Sequence edits to an antibody Fv against a HEPN domain-containing protein

The starting design is an antibody Fv modelled against a mostly helical patch of a HEPN domain-containing protein from Chitinophaga silvatica. All structures and binding outcomes here come from computation, with nothing measured.

Target: MSCLKIKSEINFNAARHLQMKYYYPSVVHCAYYSCIQLMRHVLIFNIGLSDRQMEEDRKEYYPSLGVHQYLIERLTLELQNGDCDWKKFHNEIEELRKLRTRSDYQDKVISENNSQRSIILCYSIINCLKTFFIQDSVKSI

Starting design: VH: EVQLEQSGAELMKPGASVKISCKATGYDLDDYRMEWIKQRPGHSLEWIGEISPYFGRIYYNEKVKGKVTFTADASSNTAYMQLSSLTSEDSAVYYCARGGSYFQYWGQGTTLTVSS VL: DIELTQSPATLSVTPGDSVSLSCRASQSIYIRLHWYQQKSHESPRLLIKYSNQLESGIPSRFSGSGSGTDFTLSINSVETEDFGVYFCQQRYKYPITFGGGTKLDIK

The two are predicted to dock like this:
Amino acid sequence: MSCLKIKSEINFNAARHLQMKYYYPSVVHCAYYSCIQLMRHVLIFNIGLSDRQMEEDRKEYYPSLGVHQYLIERLTLELQNGDCDWKKFHNEIEELRKLRTRSDYQDKVISENNSQRSIILCYSIINCLKTFFIQDSVKSI
Amino acid sequence: EVQLEQSGAELMKPGASVKISCKATGYDLDDYRMEWIKQRPGHSLEWIGEISPYFGRIYYNEKVKGKVTFTADASSNTAYMQLSSLTSEDSAVYYCARGGSYFQYWGQGTTLTVSS
Amino acid sequence: DIELTQSPATLSVTPGDSVSLSCRASQSIYIRLHWYQQKSHESPRLLIKYSNQLESGIPSRFSGSGSGTDFTLSINSVETEDFGVYFCQQRYKYPITFGGGTKLDIK
């Protein structure tokens, strides 16, 4: 089991615990990075793209994208082949990324509703990735 | 069901331009990449490039840069490839295919003959 | 560009024979190698994805193996409908490339 997959699970559980403590900006942060870590795990271990290849690919073919945006778009390529609801995945991760930008960088309040939304999005995104790539669809969390 | 229907065979003279169409049914063209592939008689498949309408991206094989132009029309759910300044080297069967890491859905092919 | 070298160029067999077709990449592409069949006057048809995953609707006599640079398509007990040309394809890195093909002919 990769460290990225383990760290993703830790971040998801941390988000849920932080929610109970009313630490809403931290909930959003942990929910987002739980998704990023699992997405990187999938691209590296299930899809077989090295970190070096992904960085070379981003710089040459996706120069306008940051690292996280590249991971999102590159992963949609694989989801599109599977005839799955890749637009739901893309919309959900983009919504969560926008919430994370708000929580980490903007002088704006993160409400309880924003925080709860981030957990819902994270769960949905994680389940999609596990179901489609990892074949781990058991919803024990 | 997903289907890709291409325009019919073309007989063209050198120096002309031609536009090949690929009509998608069973899915929204704007939501998926479209690949274009060339196959000359007795040769392997050669990737020409791809258009991704959703992300607003177009990639051309460097070997065909300046030769081809990709477009997509959402209202007709149809992708197009235009070849310009035709030569005998452009005589081939051209395929469209729905993009991804691998290509599950292919058009039937469009035969282009360029004869002086 | 990643070159895919297929061998042999032609393979002549009798129905019932088992065969192996080779595809070699010029650099490691992990498992990101896909196989297609093309019969005369037809579009390519996907057989195997990600080196060893059989596409839905493809007979189980087809199988794939390999990783890194060396990949194999195997056909156990070739049938008459299997004659045609077989191509490998990669999308590990742009540009997308195909192998030169292996023609499977009746002996």

Numbering is sequential along each chain. Binder residues are marked VH or VL, and unmarked residues are the target's. VH CDR-H1 and CDR-H2 cover Glu73, Gln80, Trp86 and His90, while CDR-H3 meets Glu78 and Asn81. The VL loops run from Ile47 to Tyr61 and also reach Leu77 and Glu78. Each trial is compared with the template, the best design so far.

Trial 1. What is the likely effect of VL p.Tyr94Leu? In CDR-L3, this tyrosine rests against Tyr61 and hydrogen-bonds to it through the backbone.

Result: Likely no real change in binding, so the template stays. Leucine keeps both contacts, suggesting that the ring is dispensable.

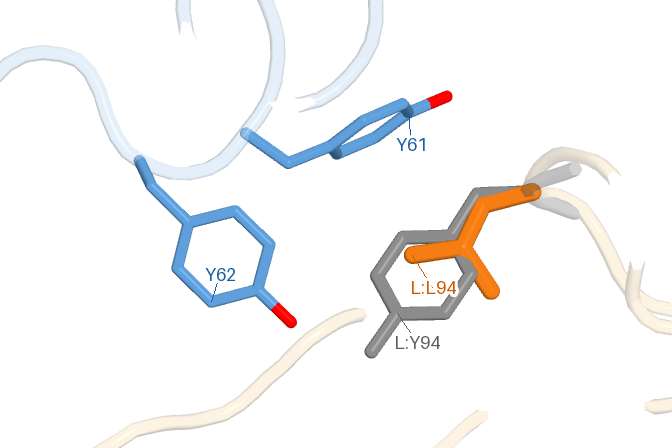
VL p.Tyr94Leu beside Tyr61 and Tyr62, with the old side chain gray, the new one orange and target residues blue. These views use one predicted model apiece and draw its polar contacts as dashes; the description keeps to bonds found in a majority of the models.

Trial 2. Can VH p.Arg57Tyr + VH p.Gly100Lys + VL p.Arg91Tyr be regarded as beneficial? VH Arg57, in CDR-H2, forms a salt bridge with Glu73 and touches Tyr62 and Leu65. VH Gly100 grazes Leu77 and Asn81, and VL Arg91 leans on Leu77.

Result: No, it is predicted to be highly detrimental. No reliable binding pose emerges. Losing the charge pair or crowding Leu77 could be responsible.

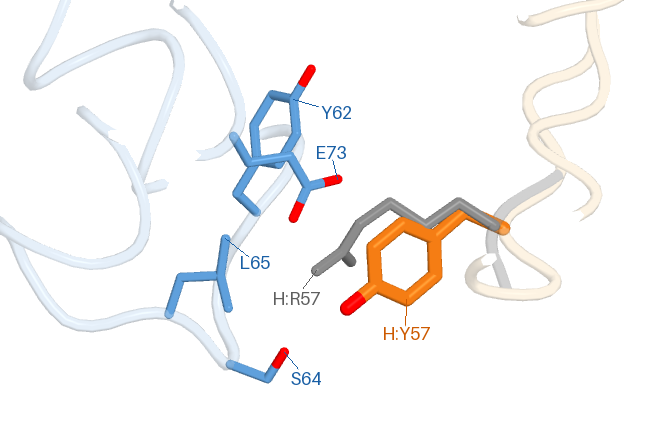
VH p.Arg57Tyr, overlaid on the template's pose, near Tyr62, Leu65 and Glu73.

Trial 3. Should VH p.Phe55Tyr + VH p.Arg57Gln + VH p.Tyr105Trp go into affinity maturation? VH Phe55, in CDR-H2, nestles against Glu73, Thr76 and His90. VH Arg57 pairs with Glu73, and VH Tyr105 hydrogen-bonds to Asp83.

Result: No; predicted binding falls sharply. The complex cannot be modelled with confidence. Glutamine cannot form the salt bridge and the added hydroxyl may fit poorly, but no edit is isolated.

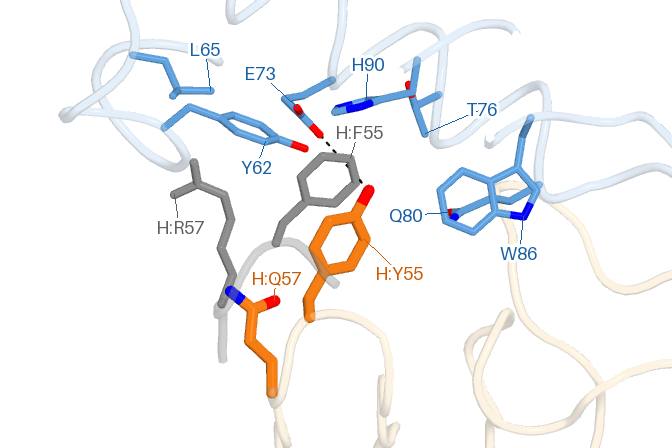
VH p.Phe55Tyr + VH p.Arg57Gln near Glu73, Thr76 and His90.

Trial 4. Would ordering VH p.Phe55Met give a better binder? This changes only the ring lying against Glu73, Thr76 and His90.

Result: No, a much worse binder is predicted. Methionine reaches the same residues, and VH Tyr54 gains a hydrogen bond to Asn91, so the contacts do not explain the loss. A flat, rigid ring may fill this spot better than a flexible chain.

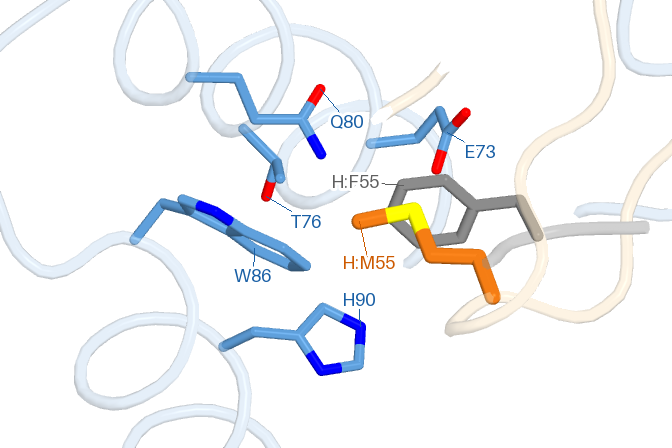
VH p.Phe55Met among Glu73, Thr76 and His90.

Trial 5. Does VL p.Lys93Leu improve complementarity? This CDR-L3 lysine only brushes Gln53.

Result: Yes, predicted binding improves, and this becomes the template. Leucine settles against Leu49 and Asp57, and VL Tyr92 now meets Gly48. Replacing an underused charge with nonpolar packing apparently outweighs losses elsewhere, including the hydrogen bonds from VH Ser101 to Glu78 and VL Tyr94 to Tyr61.

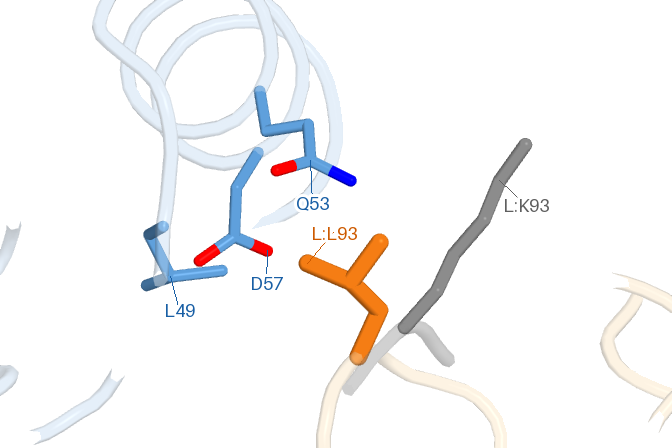
VL p.Lys93Leu near Leu49, Gln53 and Asp57.

Trial 6. VH p.Tyr54Thr + VL p.Tyr92Ser + VL p.Tyr94Phe: keep or toss? VH Tyr54 covers Trp86 and Lys87 and hydrogen-bonds to His90. VL Tyr92 spans Gly48, Leu49 and Gln53, and VL Tyr94 touches Tyr61 and Tyr62.

Result: Toss; predicted binding is far weaker. Threonine retains only Trp86, and serine trades the old contacts for a backbone hydrogen bond to Arg74. Phenylalanine keeps both neighbours, so shrinking the other two rings is the likelier cause.

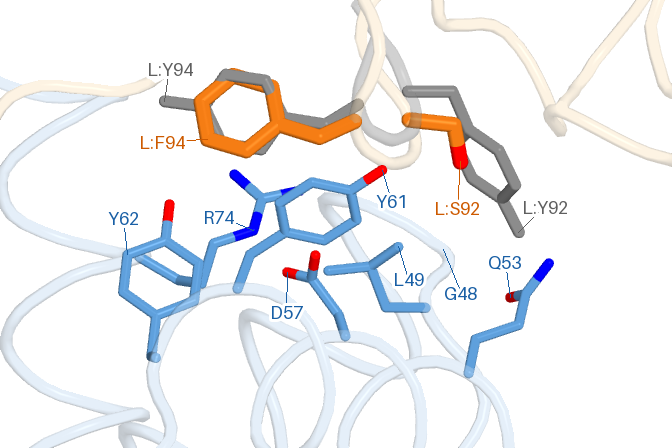
VL p.Tyr92Ser + VL p.Tyr94Phe near Leu49, Gln53, Tyr61 and Arg74.

Trial 7. What is the likely effect of VH p.Tyr59Phe + VL p.Arg32Gln + VL p.Tyr94Leu? VH Tyr59, in CDR-H2, touches Tyr61 and hydrogen-bonds to its backbone. VL Arg32, in CDR-L1, touches Ile47 and pairs with Glu78, but lies near the positive Arg74. VL Tyr94 contacts Tyr61 and Tyr62.

Result: Likely a gain in binding, and all three edits enter the template. Phenylalanine meets both Tyr61 and Tyr62, glutamine hydrogen-bonds to the Ile47 backbone, and leucine restores the backbone bond to Tyr61. VH Ser101 regains Glu78. Better packing or reduced repulsion could contribute, but this trial cannot separate them.

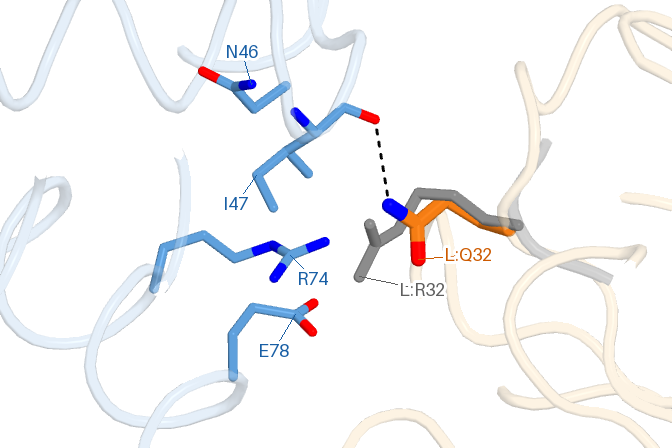
VL p.Arg32Gln near Ile47, Arg74 and Glu78.

Trial 8. Can VH p.Arg33Gln + VH p.Phe55Thr + VL p.Ile31Thr be regarded as beneficial? VH Arg33, in CDR-H1, lies along Leu77 and hydrogen-bonds to Gln80. VH Phe55 meets Glu73, Thr76 and His90, while VL Ile31 has no steady partner.

Result: No, the predicted harm is large. The model finds no dependable pose. Losing the VH Phe55 ring is a plausible cause, given trial 4, though the other edits may contribute.

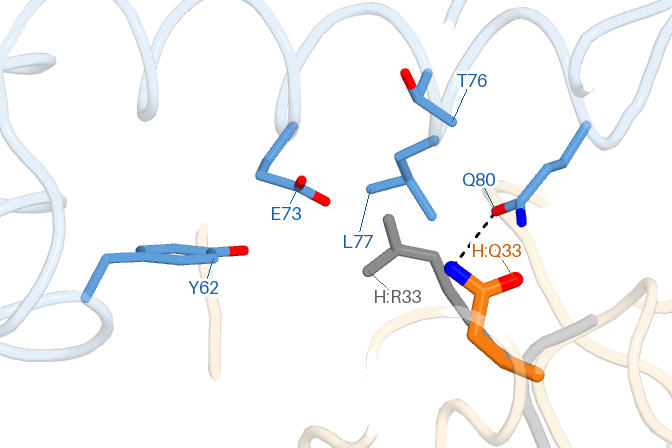
VH p.Arg33Gln near Glu73, Leu77 and Gln80.

Trial 9. Should VH p.Arg57His + VH p.Ser101Ala + VL p.Tyr92Arg go into affinity maturation? VH Arg57 pairs with Glu73, VH Ser101 in CDR-H3 hydrogen-bonds to Glu78 and Asn81, and VL Tyr92 covers Gly48, Leu49 and Gln53.

Result: No; it is predicted to undermine binding. Histidine offers Glu73 a hydrogen bond in place of the salt bridge, and alanine loses Glu78. Arginine keeps the tyrosine's hydrogen bonds but packs only against Leu49. These small losses may add up.

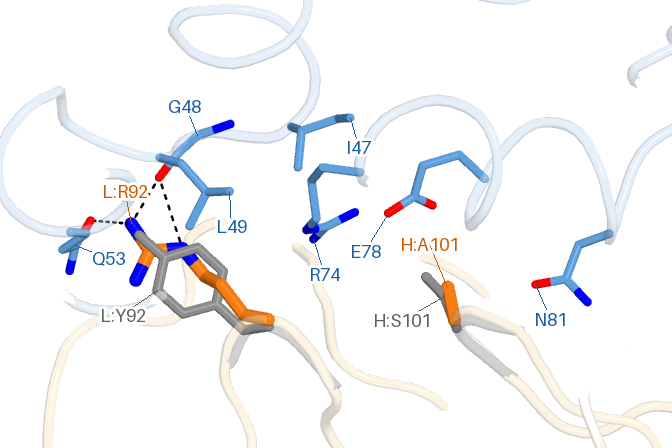
VL p.Tyr92Arg + VH p.Ser101Ala near Leu49, Gln53, Glu78 and Asn81.

Trial 10. Would ordering VH p.Arg57Val + VH p.Gly100Tyr + VH p.Ser101Asn give a better binder? The arginine pairs with Glu73, the glycine skims Leu77 and Asn81, and the serine bonds to Glu78 and Asn81.

Result: No, a far worse binder is expected. No convincing pose is found. As in trial 2, the salt-bridge partner goes while the glycine gains bulk, and either could be costly.

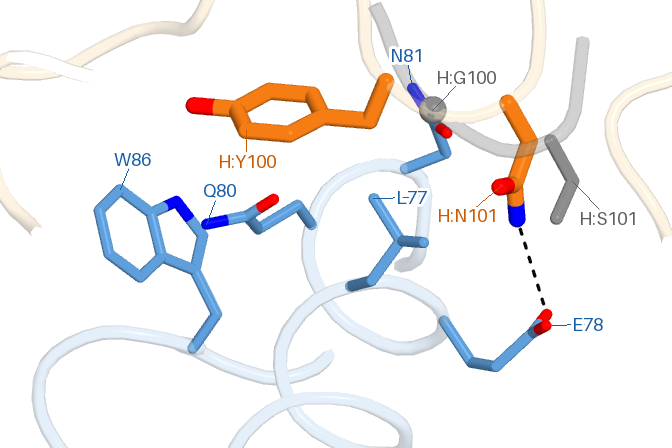
VH p.Gly100Tyr + VH p.Ser101Asn near Leu77, Glu78 and Asn81.

Trial 11. Does VL p.Gln32Arg improve complementarity? The glutamine hydrogen-bonds to the Ile47 backbone, and this edit restores the starting residue.

Result: No, predicted binding is about the same, and glutamine stays. Arginine touches Ile47 and pairs with Glu78 again, perhaps offset by repulsion from Arg74. The gain in trial 7 therefore probably owes little to this position.

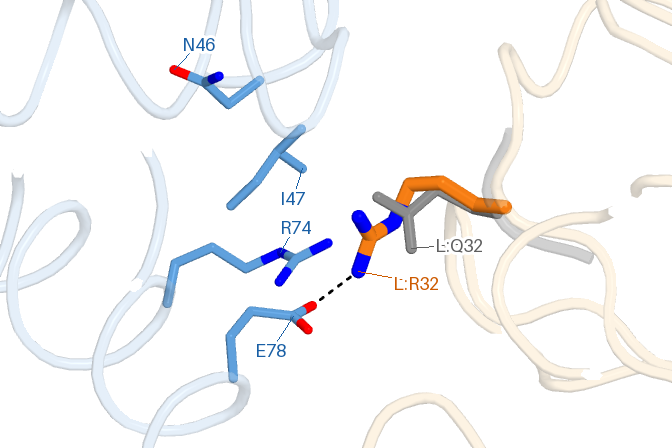
VL p.Gln32Arg beside Ile47, Arg74 and Glu78.

Trial 12. VH p.Tyr32Phe + VH p.Tyr54Val + VH p.Arg57His: keep or toss? VH Tyr32 touches Gln80 and Trp86, VH Tyr54 spans Trp86, Lys87 and His90, and VH Arg57 meets Tyr62 and Glu73.

Result: Toss; predicted binding worsens. Phenylalanine keeps only Gln80, valine only Trp86 and histidine only Tyr62. VH Arg33 picks up a salt bridge to Glu73, which apparently cannot compensate for the thinner coverage.

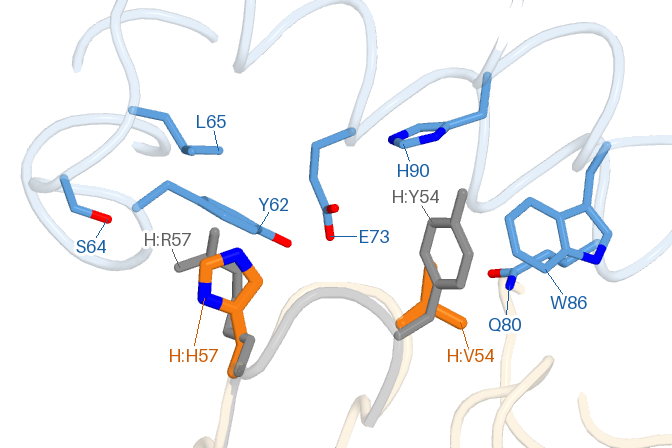
VH p.Arg57His + VH p.Tyr54Val near Tyr62, Glu73, Trp86 and His90.

Trial 13. What is the likely effect of VH p.Asp31Glu + VH p.Phe59Tyr + VH p.Ser101Leu? VH Asp31, in CDR-H1, pairs with Lys87, touches Trp86 and makes a backbone bond to Gln80. VH Phe59 meets Tyr61 and Tyr62, and VH Ser101 bonds to Glu78 and Asn81.

Result: Likely a large loss in binding. Glutamate and tyrosine preserve the old contacts, while leucine swaps the Glu78 hydrogen bond for packing against Leu77 and Glu78. Nonpolar bulk beside that acid may be unfavorable, but the contacts hardly explain so large a drop.

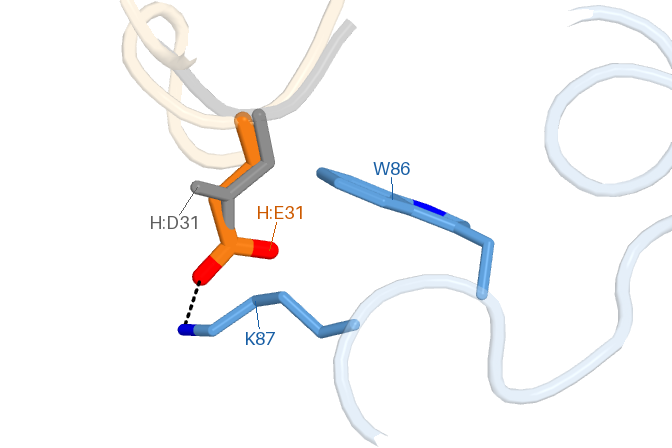
VH p.Asp31Glu beside Trp86 and Lys87.

Trial 14. Can VH p.Asp31Gln + VH p.Ser101Leu + VL p.Pro95Lys be regarded as beneficial? VH Asp31 engages Gln80, Trp86 and Lys87, VH Ser101 bonds to Glu78 and Asn81, and VL Pro95 grazes Tyr61.

Result: No, it is predicted to be detrimental. Glutamine retains only Gln80, and leucine touches Leu77 and Glu78 without either hydrogen bond. Lysine pairs with Glu60 and VH Asp30 takes over Lys87, but CDR-H3 loses backbone bonds to Asn81, which may matter more.

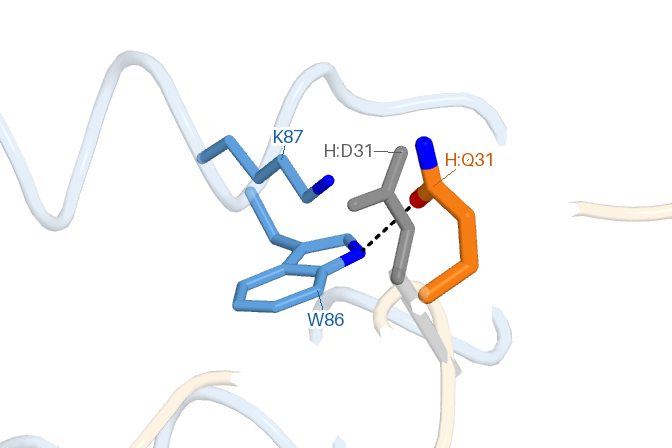
VH p.Asp31Gln beside Trp86 and Lys87.

Trial 15. Should VH p.Arg33Lys go into affinity maturation? The arginine lies against Leu77 and hydrogen-bonds to Gln80.

Result: Optional; predicted binding is essentially unaffected, and the template keeps arginine. Lysine makes both contacts, so a long, positive hydrogen-bond donor seems sufficient.

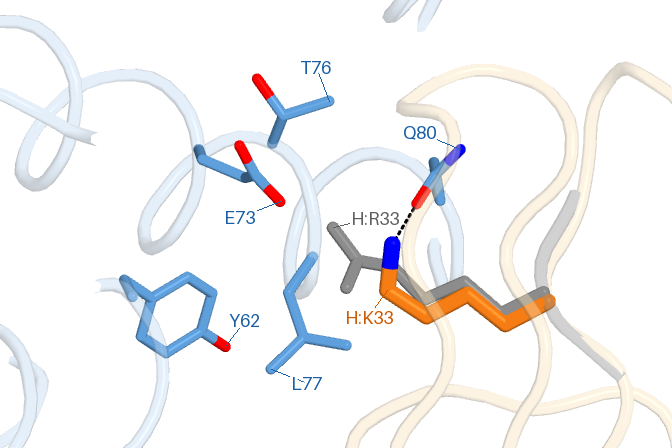
VH p.Arg33Lys beside Leu77 and Gln80.

Trial 16. Would ordering VH p.Tyr32Asp + VH p.Phe59Arg + VL p.Tyr30Leu give a better binder? These rings contact Gln80 and Trp86, Tyr61 and Tyr62, and Ile47 and Gly48, respectively.

Result: No, a much worse binder is predicted. Aspartate scarcely reaches its neighbours, leucine keeps only Gly48, and VH Asp31 loses Gln80 and Trp86. Arginine touches Tyr62, bonds to the Tyr61 backbone and pairs with Glu73, yet this apparently cannot replace the lost aromatic packing.

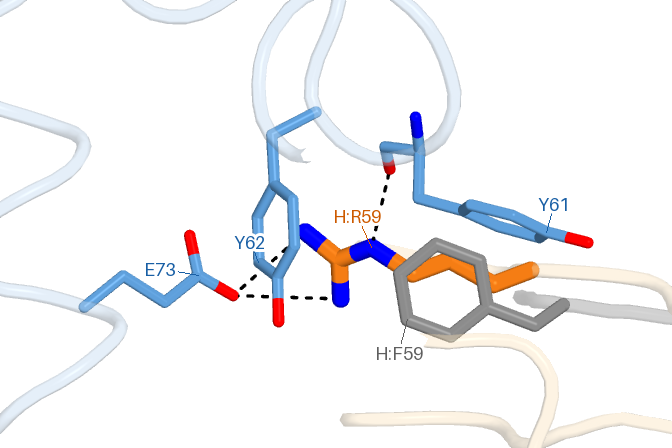
VH p.Phe59Arg near Tyr61, Tyr62 and Glu73.

The best design is the template from trial 7, carrying VH p.Tyr59Phe + VL p.Arg32Gln + VL p.Lys93Leu + VL p.Tyr94Leu. It is predicted to bind far better than the start, with a confidently modelled interface.

Final design: VH: EVQLEQSGAELMKPGASVKISCKATGYDLDDYRMEWIKQRPGHSLEWIGEISPYFGRIFYNEKVKGKVTFTADASSNTAYMQLSSLTSEDSAVYYCARGGSYFQYWGQGTTLTVSS VL: DIELTQSPATLSVTPGDSVSLSCRASQSIYIQLHWYQQKSHESPRLLIKYSNQLESGIPSRFSGSGSGTDFTLSINSVETEDFGVYFCQQRYLLPITFGGGTKLDIK

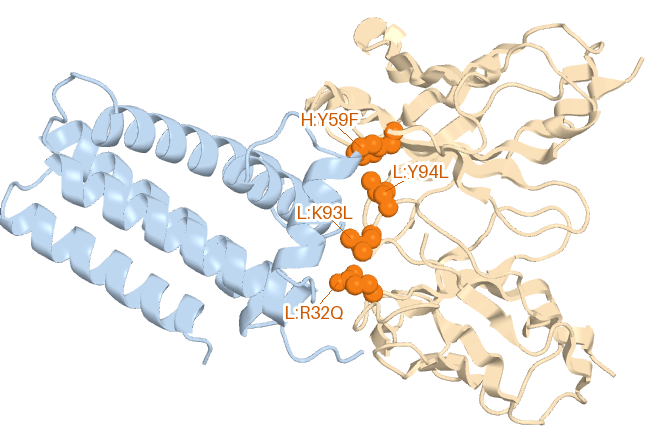
The final complex, with the target pale blue, the binder pale orange and side chains that differ from the start as orange spheres.

Against this target, the predictions favor phenylalanine at VH 55, against Thr76 and His90, and leucine at VL 93, near Leu49 and Asp57. Single edits support both. Combined edits point, less firmly, to tyrosines at VH 32 and VH 54 over Trp86, tyrosine at VL 92 across Gly48 to Gln53, and phenylalanine at VH 59 against Tyr61 and Tyr62.

The favored polar partners are VH Arg57 for Glu73, VH Asp31 for Lys87 and a small VH Ser101 for Glu78, with the CDR-H3 backbone bonding to Asn81. There is latitude for arginine or lysine at VH 33, glutamine or arginine at VL 32, and tyrosine or leucine at VL 94. The predictions argue against shrinking the main aromatic contacts, replacing VH Arg57 or adding bulk at VH 100 and VH 101, although those edits appear only in combinations. New salt bridges do not rescue the designs that give up established contacts.